The target is the RNA-binding protein KhpA from Lentisphaerota, possibly one domain of it.

Target sequence: MPEDVKDLECFVDYVVRALVDYPDQVKVIYETRGQDESLIKIDCNKEDVGKIVGKKGKTIMAIRSLVSGAAGRMQKKVSVEVND

Starting antibody Fv, with H: and L: marking its heavy and light chains, each numbered sequentially: VH: QVQLVQSGAEVKKPGASVKVSCKASGYNFDRYNISWVRQAPGQGIEWMGWIRIKDGKTNYAQKVQGRVTMTTDRSTSTAYMDLRSLRSDDTAVYYCARQPVYDDPYYDPDDTMAVWGQGTTVTVSS VL: DVVMTQSPLSLPVTLGQPASISCRSSQSLVDKDGDIDLNWFQQRPGQSPRRLIYKVSYQDSGVPDRFSGSGSGTDFTLKISRVEAEDVGFYYCMQDLEGTITFGGGTKVEIK

Predicted starting complex, target first:
Amino acid sequence: MPEDVKDLECFVDYVVRALVDYPDQVKVIYETRGQDESLIKIDCNKEDVGKIVGKKGKTIMAIRSLVSGAAGRMQKKVSVEVND
Amino acid sequence: QVQLVQSGAEVKKPGASVKVSCKASGYNFDRYNISWVRQAPGQGIEWMGWIRIKDGKTNYAQKVQGRVTMTTDRSTSTAYMDLRSLRSDDTAVYYCARQPVYDDPYYDPDDTMAVWGQGTTVTVSS
Amino acid sequence: DVVMTQSPLSLPVTLGQPASISCRSSQSLVDKDGDIDLNWFQQRPGQSPRRLIYKVSYQDSGVPDRFSGSGSGTDFTLKISRVEAEDVGFYYCMQDLEGTITFGGGTKVEIK
């Protein structure tokens, strides 16, 4: 895992654990999707999915916007998915 | 990974029925809808309806209302689309796609029809 | 019953040049919360449709940066900044306001 993507993974992990009722069940999984493209997957207790997504998806879209903005400065594309 | 796998191709005569299956894996089947669409040869994509897996509620497109029935088997994570009184213009590739529950206040927009089945060719010929 | 109208129906493009596809709805796609769920799909020959863009302008995972979406209200645009050979196929917009789904009629992108 590239070092700069590791910071984004840690950011997502930190924020998500702060949003949920079962932080010990949070798993943040990194996948390479090709040159300069990565996917961060979030696994959690299914009762916590709504807390990460937020009303009308606004929480997860905010996380995606911050991750995408930061990744773009490094000339990378990083996507975020919540596994249900 | 999230995956939808459909049943194999079908050849039918006019007046018959066809039942297409869509087996889901890799996610919580009960938390979503399955949408069905079709595409006639050389034509665009036509939405047929969705089924809400949790309770079986359906919403059918008006053009197919009365001829279509969508069902589920939650024990096998499988959705079905049954189209009756087949006509030659029902010849199409039929797809299932995963969709968030329409009025779920916590749906993720990233989920809307992001995952599709491989398609099922249904040919209606005399 | 929201009607989605795409133009052009056929779009021959030279490799490396930009392409632009328009999608117009018969009514505003803005919901009561101010959100717009307008999506774009690509269908390569012989394949299932693949979503490119959701919520007007958000790229899916694995979608090249040359694809971008924009628009508001009733008028939406998909742009390909530099067309590549792999971009050949059909493109569809889709709306799902009020739990009813409508696709545009499609735009065929081909290399001339």
């Amino acid at each position: 895992m590239p070092e700069d993507v590791k910071d984004l993974e840690c950011f997502v992990d930190y924020v998500v654990r702060a949003l949920v009722d079962y932080p010990d069940q949070v798993k943040v999984i990194y996948e390479t999707r090709g040159q300069d493209e990565s996917l961060i997957k979030i696994d959690c207790n299914k009762e916590d999915v709504g807390k990460i997504v937020g009303k009308k998806g606004k929480t997860i879209m905010a996380i995606r916007s911050l991750v995408s903005g930061a990744a773009g400065r490094m000339q990378k594309k990083v996507s975020v998915e919540v596994n249900d | 990974q999230v995956q939808l796998v459909q049943s194999g191709a079908e050849v039918k005569k006019p007046g018959a029925s066809v039942k297409v299956s869509c087996k889901a894996s890799g996610y919580n089947f009960d938390r979503y809808n399955i949408s069905w669409v079709r595409q006639a040869p050389g034509q665009g994509i036509e939405w047929m309806g969705w089924i809400r897996i949790k309770d079986g509620k359906t919403n059918y497109a008006q053009k197919v209302q009365g001829r279509v029935t969508m069902t589920t088997d939650r024990s096998t994570s499988t959705a079905y689309m049954d189209l009756r009184s087949l006509r030659s213009d029902d010849t199409a590739v039929y797809y299932c796609a995963r969709q968030p529950v329409y009025d779920d206040p916590y749906y993720d927009p990233d989920d809307t029809m992001a995952v599709w089945g491989q398609g099922t060719t249904v040919t209606v010929s005399s | 019953d929201v009607v989605m109208t795409q133009s052009p129906l056929s779009l021959p493009v030279t490799l490396g040049q930009p392409a632009s596809i328009s999608c117009r709805s018969s009514q505003s796609l803005v919901d009561k919360d101010g959100d717009i769920d307008l999506n774009w799909f690509q269908q390569r020959p012989g394949q299932s449709p693949r979503r490119l863009i959701y919520k007007v302008s958000y790229q899916d995972s694995g979608v090249p940066d040359r694809f971008s979406g924009s628009g508001s209200g009733t008028d939406f645009t998909l742009k390909i900044s530099r067309v590549e050979a792999e971009d050949v196929g059909f493109y569809y917009c889709m709306q799902d306001l009020e739990g009813t789904i409508t696709f545009g009629g499609g735009t065929k992108v081909e290399i001339k």

Every structure and every outcome here is computed, with each effect called from a structure prediction model's own interface score and nothing measured in a lab.

The first candidate combines H:Y107F and H:D110S. In the starting design, H:Tyr107 shares a backbone-to-backbone hydrogen bond with target Gly57. H:Asp110 forms a salt bridge with target Arg64 but also lies near target Glu81, another negative charge. The pair ranks better than the start and becomes the best design so far. H:Phe107 keeps the backbone bond and now rests against target Lys56, while H:Ser110 hydrogen-bonds to Arg64. Serine may help by removing the repulsion from Glu81, though the two replacements are not separated.

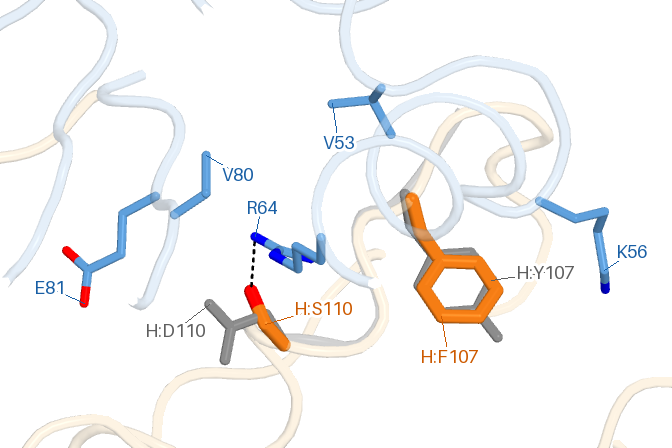
H:Y107F and H:D110S, with old side chains in gray, new ones in orange and target residues Val53, Lys56, Arg64, Val80 and Glu81 in blue. Each close-up shows one of several predicted models, with close polar atoms joined by dashes; the text goes by what most predictions agree on, which may be fewer bonds.

Next come H:P105D and H:D108Y. H:Pro105 shares a backbone-to-backbone hydrogen bond with target Lys56; H:Asp108 touches target Val53 and forms a salt bridge with Arg64. In silico, this candidate underperforms by a wide margin, and the best design so far stays. The model finds no dependable placement for it, so its new contacts cannot be read. A likely factor is that tyrosine cannot replace aspartate's charge opposite Arg64.

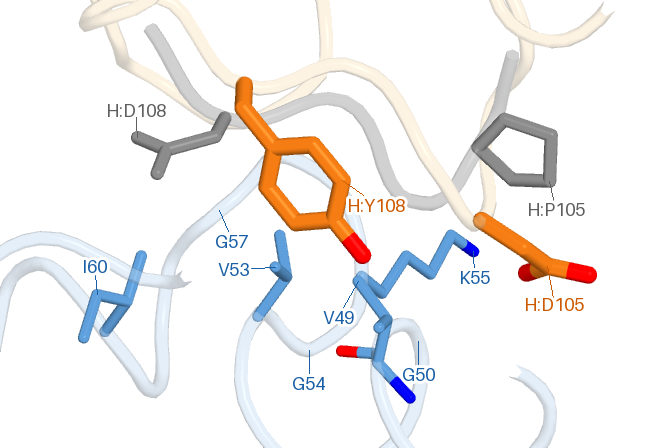
H:P105D and H:D108Y laid onto the earlier design's pose, near target residues Val49, Gly50, Val53, Gly54, Lys55, Gly57 and Ile60.

Another candidate carries H:Y106D and H:P109W. H:Tyr106 lies over target Gly50, Gly54 and Lys55, and H:Pro109 touches target Met61. The combination is predicted to be strongly deleterious and is dropped. Again the predicted placement is unreliable. Aspartate is smaller than tyrosine and has no aromatic ring to cover that surface, which may contribute, but the bulky tryptophan could matter too.

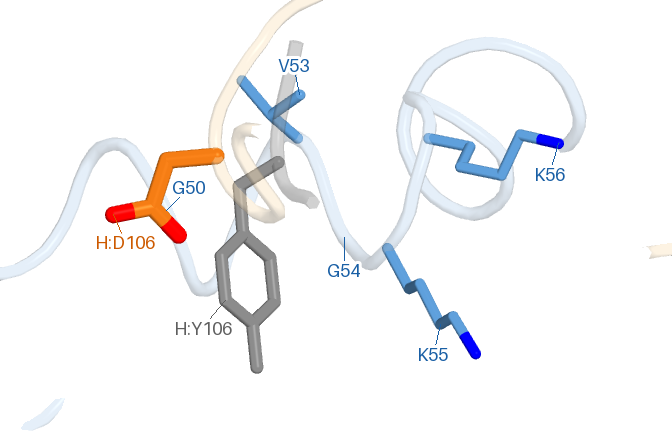
H:Y106D beside target residues Gly50, Val53, Gly54, Lys55 and Lys56.

Three replacements follow: H:P105R, H:F107Y and L:K55R. H:Pro105 still has its backbone bond to target Lys56, H:Phe107 touches Lys56 and bonds through its backbone to Gly57, and L:Lys55 lies against Met61. Together they outperform the best design so far and take its place. H:Arg105 now rests on Gly50, without the listed backbone bond to Lys56. H:Tyr107 keeps both of phenylalanine's contacts. L:Arg55 stays on Met61 and adds a side-chain hydrogen bond to the backbone of Lys56, a plausible source of some of the gain.

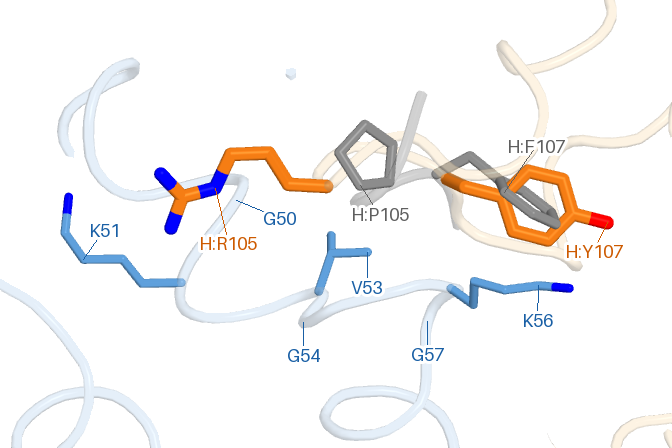
H:P105R and H:F107Y near target residues Gly50, Lys51, Val53, Gly54, Lys56 and Gly57.

From this new base, a candidate tries H:Y107D, H:S110K and L:Y58F. H:Tyr107 covers target Lys56 and holds Gly57 through its backbone, H:Ser110 hydrogen-bonds to Arg64, and L:Tyr58 contacts Met61 and hydrogen-bonds to Ser65. The trio ranks far worse and is not kept. H:Asp107 retains only the backbone bond. H:Lys110 gains a salt bridge with Glu81 but sits against Arg64, where like charges probably repel. L:Phe58 touches Met61, Arg64 and Ser65 but, lacking a hydroxyl, loses the hydrogen bond. The share of each is unknown.

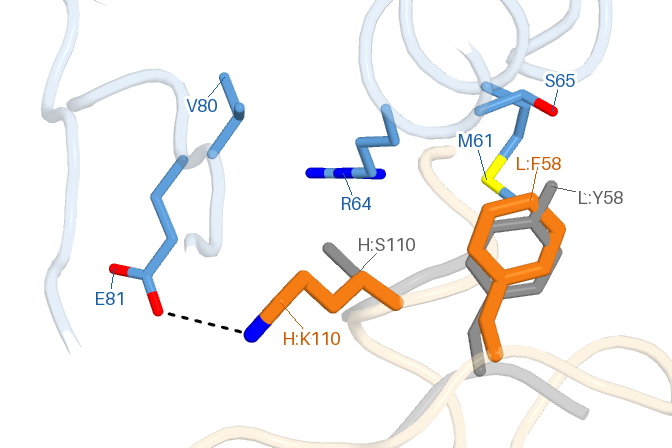
H:S110K and L:Y58F near target residues Met61, Arg64, Ser65, Val80 and Glu81.

H:Y106G and L:D31E are tested next. H:Tyr106 now lies against target Val49 and Gly50, while L:Asp31 forms a salt bridge with Lys56. This candidate is predicted to be harmful, and the best design so far is unchanged. L:Glu31 preserves the salt bridge, whereas H:Gly106 makes only slight contact with Val53. The missing aromatic side chain is the likelier problem, although the pair was not split.

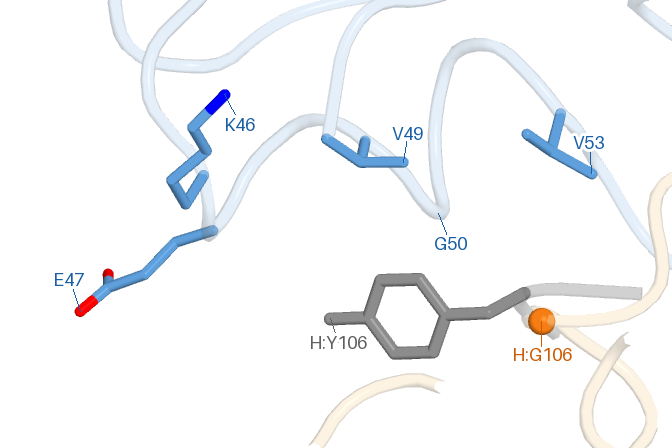
H:Y106G beside target residues Lys46, Glu47, Val49, Gly50 and Val53.

The following candidate has H:Y27R and L:D60E. H:Tyr27 only grazes target Asp84; L:Asp60 hydrogen-bonds through its backbone to Lys77. The prediction is a large drop in rank, so neither replacement is carried forward. Yet H:Arg27 gains a salt bridge with Asp43 and a side-chain hydrogen bond to the backbone of Asp84. L:Glu60 loses the bond to Lys77 and keeps only marginal contact. These contacts do not account for so large a fall.

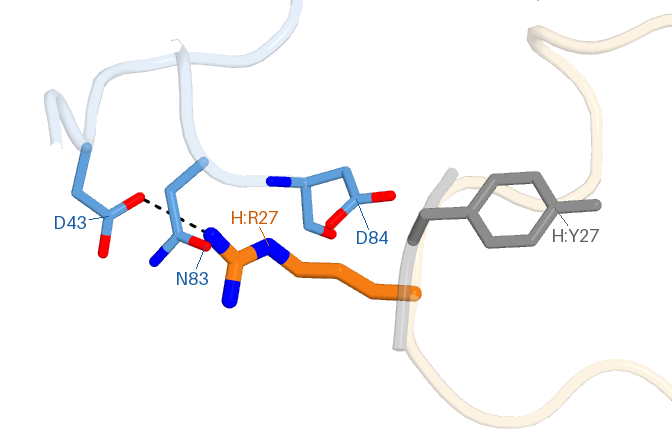
H:Y27R, with the old binder laid onto the new pose, near target residues Asp43, Asn83 and Asp84.

Attention moves to the light chain with L:R55W, L:Y58L and L:D60Q. L:Arg55 touches target Met61 and bonds to the backbone of Lys56, L:Tyr58 contacts Met61 and Ser65, and L:Asp60 holds Lys77 through its backbone. The set is predicted to diminish binding greatly and is rejected. L:Trp55 spreads over Lys56, Lys58 and Met61 but gives up the hydrogen bond. L:Leu58 has little contact with Met61 and none listed with Ser65, and L:Gln60 has no stable partner. Lost polar contacts probably outweigh tryptophan's extra surface.

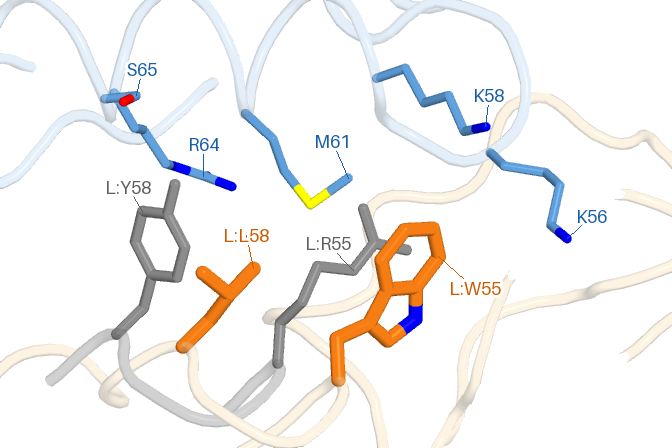
L:R55W and L:Y58L near target residues Lys56, Lys58, Met61, Arg64 and Ser65.

A subtler change at H:106 comes with a light-chain partner: H:Y106F and L:Y58N. H:Tyr106 touches target Val49 and Gly50; L:Tyr58 covers Met61 and hydrogen-bonds to Ser65. The pair ranks worse, leaving the best design so far in place. H:Phe106 keeps Gly50 but loses Val49, while L:Asn58 has only faint contact with Met61 and no listed bond to Ser65. Asparagine's small, polar side chain is probably a poor cover for Met61, but phenylalanine's effect remains unresolved.

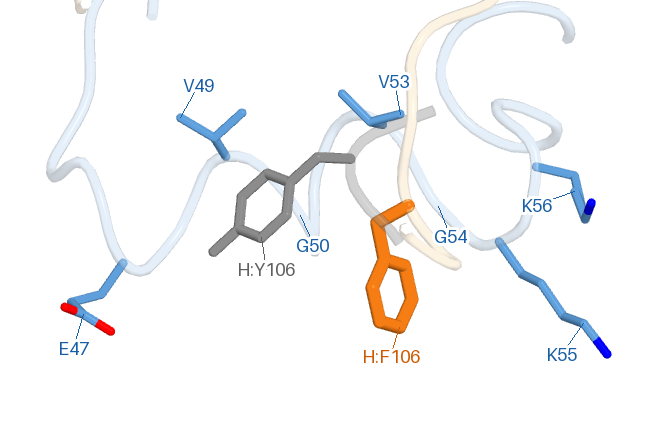
H:Y106F beside target residues Glu47, Val49, Gly50, Val53, Gly54, Lys55 and Lys56.

H:R105D, H:D108Y and L:R55K are now combined. H:Arg105 rests on target Gly50, H:Asp108 pairs with Arg64, and L:Arg55 contacts Lys56 and Met61. In silico the candidate falls far behind and is discarded. With no trustworthy placement, its contacts remain unknown. Loss of the negative charge facing Arg64 is again a reasonable suspect, not an isolated cause.

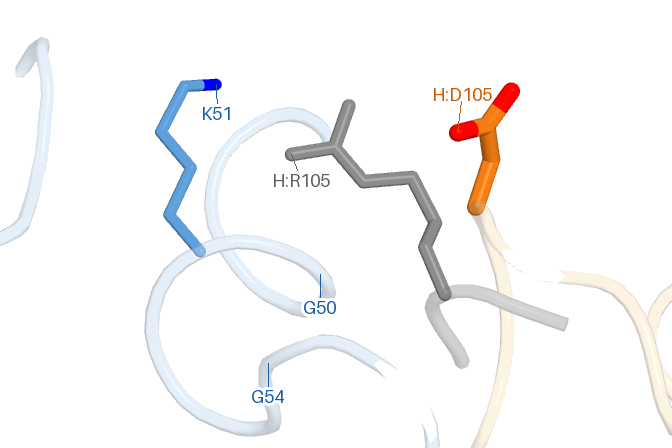
H:R105D laid onto the earlier design's pose, near target residues Gly50, Lys51 and Gly54.

A different side chain at H:108 arrives with H:D108I and L:S61L. H:Asp108 supplies the salt bridge to target Arg64, and L:Ser61 hydrogen-bonds to Glu37. This candidate is predicted to be highly deleterious; the best design so far stands. The model cannot settle its placement. Both replacements exchange a polar side chain for a greasy one that cannot make the former polar contact, which may explain part of the loss.

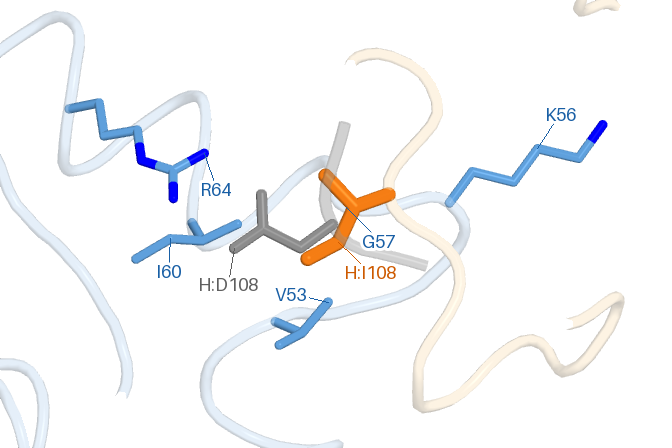
H:D108I near target residues Val53, Lys56, Gly57, Ile60 and Arg64.

The next pair is H:D104V and H:Y107W. H:Asp104 makes only slight contact with target Lys56, while H:Tyr107 covers Lys56 and bonds through its backbone to Gly57. The candidate ranks far worse and goes no further. H:Trp107 retains both contacts, and H:Val104 has no stable one. Valine removes a negative charge near a lysine, but the contacts do not explain the size of the drop.

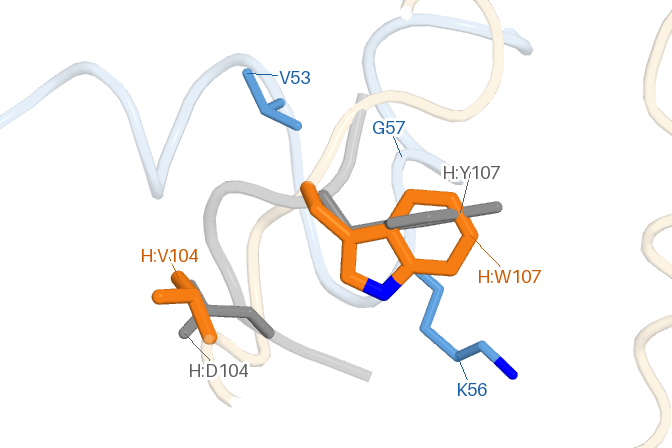
H:D104V and H:Y107W near target residues Val53, Lys56 and Gly57.

L:V30L and L:D35T come next. L:Val30 has no stable target contact, and L:Asp35 forms a salt bridge with target Lys58. The pair is predicted to boost binding and becomes the best design so far. L:Leu30 still has no stable contact; L:Thr35 touches Lys58 without the salt bridge. Nearby, L:Asp33 gains contact with Lys56, while H:Arg31 loses its salt bridge with Asp84. The contacts do not clearly explain the improvement or show which replacement matters.

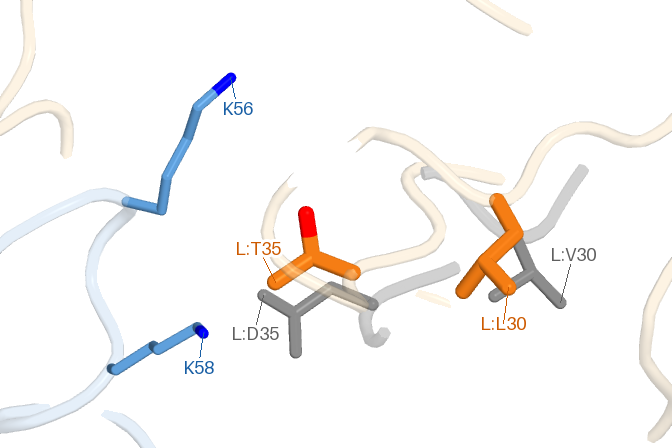
L:V30L and L:D35T near target residues Lys56 and Lys58.

Built on that design, a candidate introduces H:N28Y, H:D108F and L:D33H. H:Asn28 lies at the edge of target Lys46. H:Asp108 touches Val53 and pairs with Arg64. L:Asp33 forms a salt bridge with Lys55, touches Lys56 and bonds through its backbone to Lys58. The trio is predicted to be severely harmful and is left behind, its placement too uncertain to interpret. Two acids facing basic target residues disappear at once, a likely but unseparated cost.

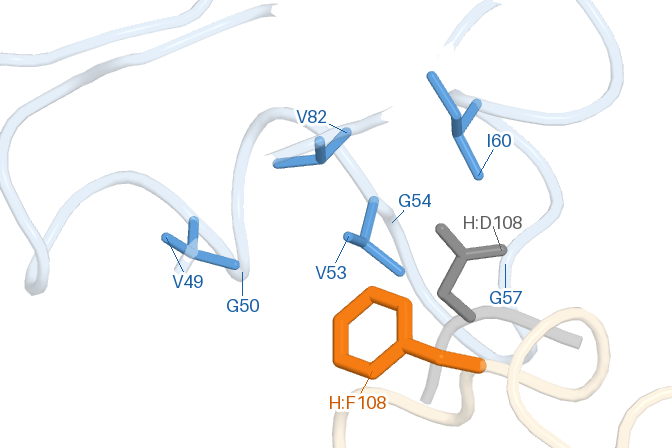
H:D108F laid onto the earlier design's pose, near target residues Val49, Gly50, Val53, Gly54, Gly57, Ile60 and Val82.

H:D108Y returns with only L:R55K beside it. H:Asp108 touches target Val53 and pairs with Arg64; L:Arg55 bonds to the backbone of Lys56 and touches Met61. The result is again far worse, and the best design so far remains. No reliable contacts emerge. Because lysine at L:55 already served in an earlier best design, losing the acid at H:108 is the stronger suspect, though not proven.

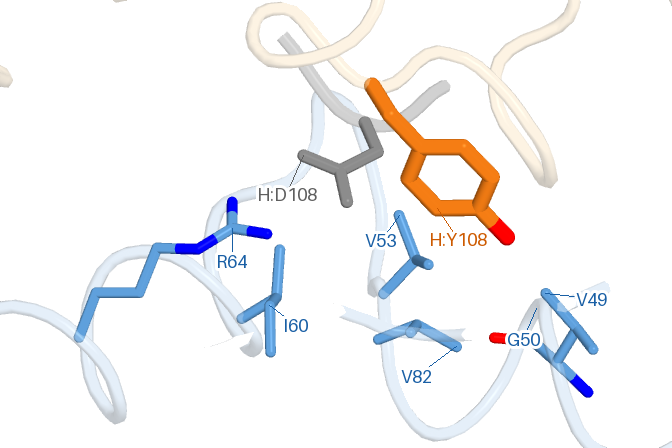
H:D108Y laid onto the earlier design's pose, near target residues Val49, Gly50, Val53, Ile60, Arg64 and Val82.

Finally, H:Y107N joins L:Y54V. H:Tyr107 covers target Lys56 and bonds through its backbone to Gly57, while L:Tyr54 lies on Met61. This candidate underperforms the best design so far and is not adopted. H:Asn107 keeps the backbone bond but loses Lys56, and L:Val54 scarcely reaches Met61. Smaller side chains probably leave both target residues less covered.

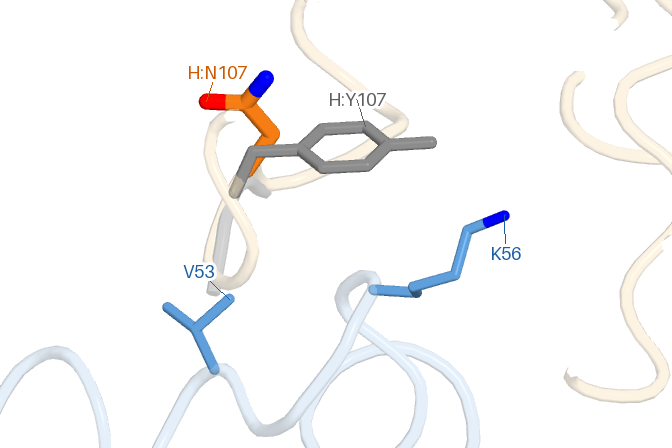
H:Y107N beside target residues Val53 and Lys56.

The overall best is therefore the candidate that added L:V30L and L:D35T. It ranks far better than the start and also carries H:P105R, H:D110S and L:K55R; H:107 is tyrosine again.

Final design: VH: QVQLVQSGAEVKKPGASVKVSCKASGYNFDRYNISWVRQAPGQGIEWMGWIRIKDGKTNYAQKVQGRVTMTTDRSTSTAYMDLRSLRSDDTAVYYCARQPVYDDRYYDPSDTMAVWGQGTTVTVSS VL: DVVMTQSPLSLPVTLGQPASISCRSSQSLLDKDGTIDLNWFQQRPGQSPRRLIYRVSYQDSGVPDRFSGSGSGTDFTLKISRVEAEDVGFYYCMQDLEGTITFGGGTKVEIK

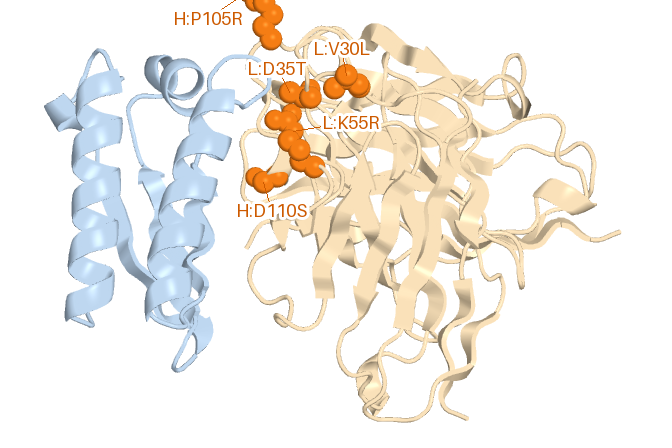
The whole final complex, with the target in pale blue, the binder in pale orange and the side chains that differ from the start as orange spheres.

The predictions favor a binder that meets this target's basic surface with well-placed acids and covers its neighboring flat and greasy patches with aromatics. H:Asp108, facing Arg64 and Val53, is the most consistent lesson: tyrosine, isoleucine and phenylalanine there all appear in candidates that rank far worse, though never alone. L:Asp31 and L:Asp33 serve the lysines at 55, 56 and 58; glutamate at L:31 keeps its salt bridge, but its effect on rank is unresolved. More acid is not always better, since serine at H:110 and threonine at L:35 both belong to improvements.

At H:106, tyrosine is favored over aspartate, glycine and, less certainly, phenylalanine. At H:107, tyrosine or phenylalanine suits Lys56; aspartate and asparagine lose that cover, and tryptophan fares badly only alongside H:D104V. L:Tyr54 and L:Tyr58 cover Met61, and the latter also reaches Ser65. L:55 accepts lysine or arginine, with arginine adding a polar contact. H:105 accepts proline or arginine, while aspartate appears only beside the suspect H:D108Y. L:Asp60 is best left alone, as both replacements lose its backbone bond to Lys77.

The things to avoid are greasy or aromatic side chains at H:108, small ones at H:106, and a positive charge at H:110 beside Arg64. Because most replacements were tested together, these remain predicted preferences, not separately established rules.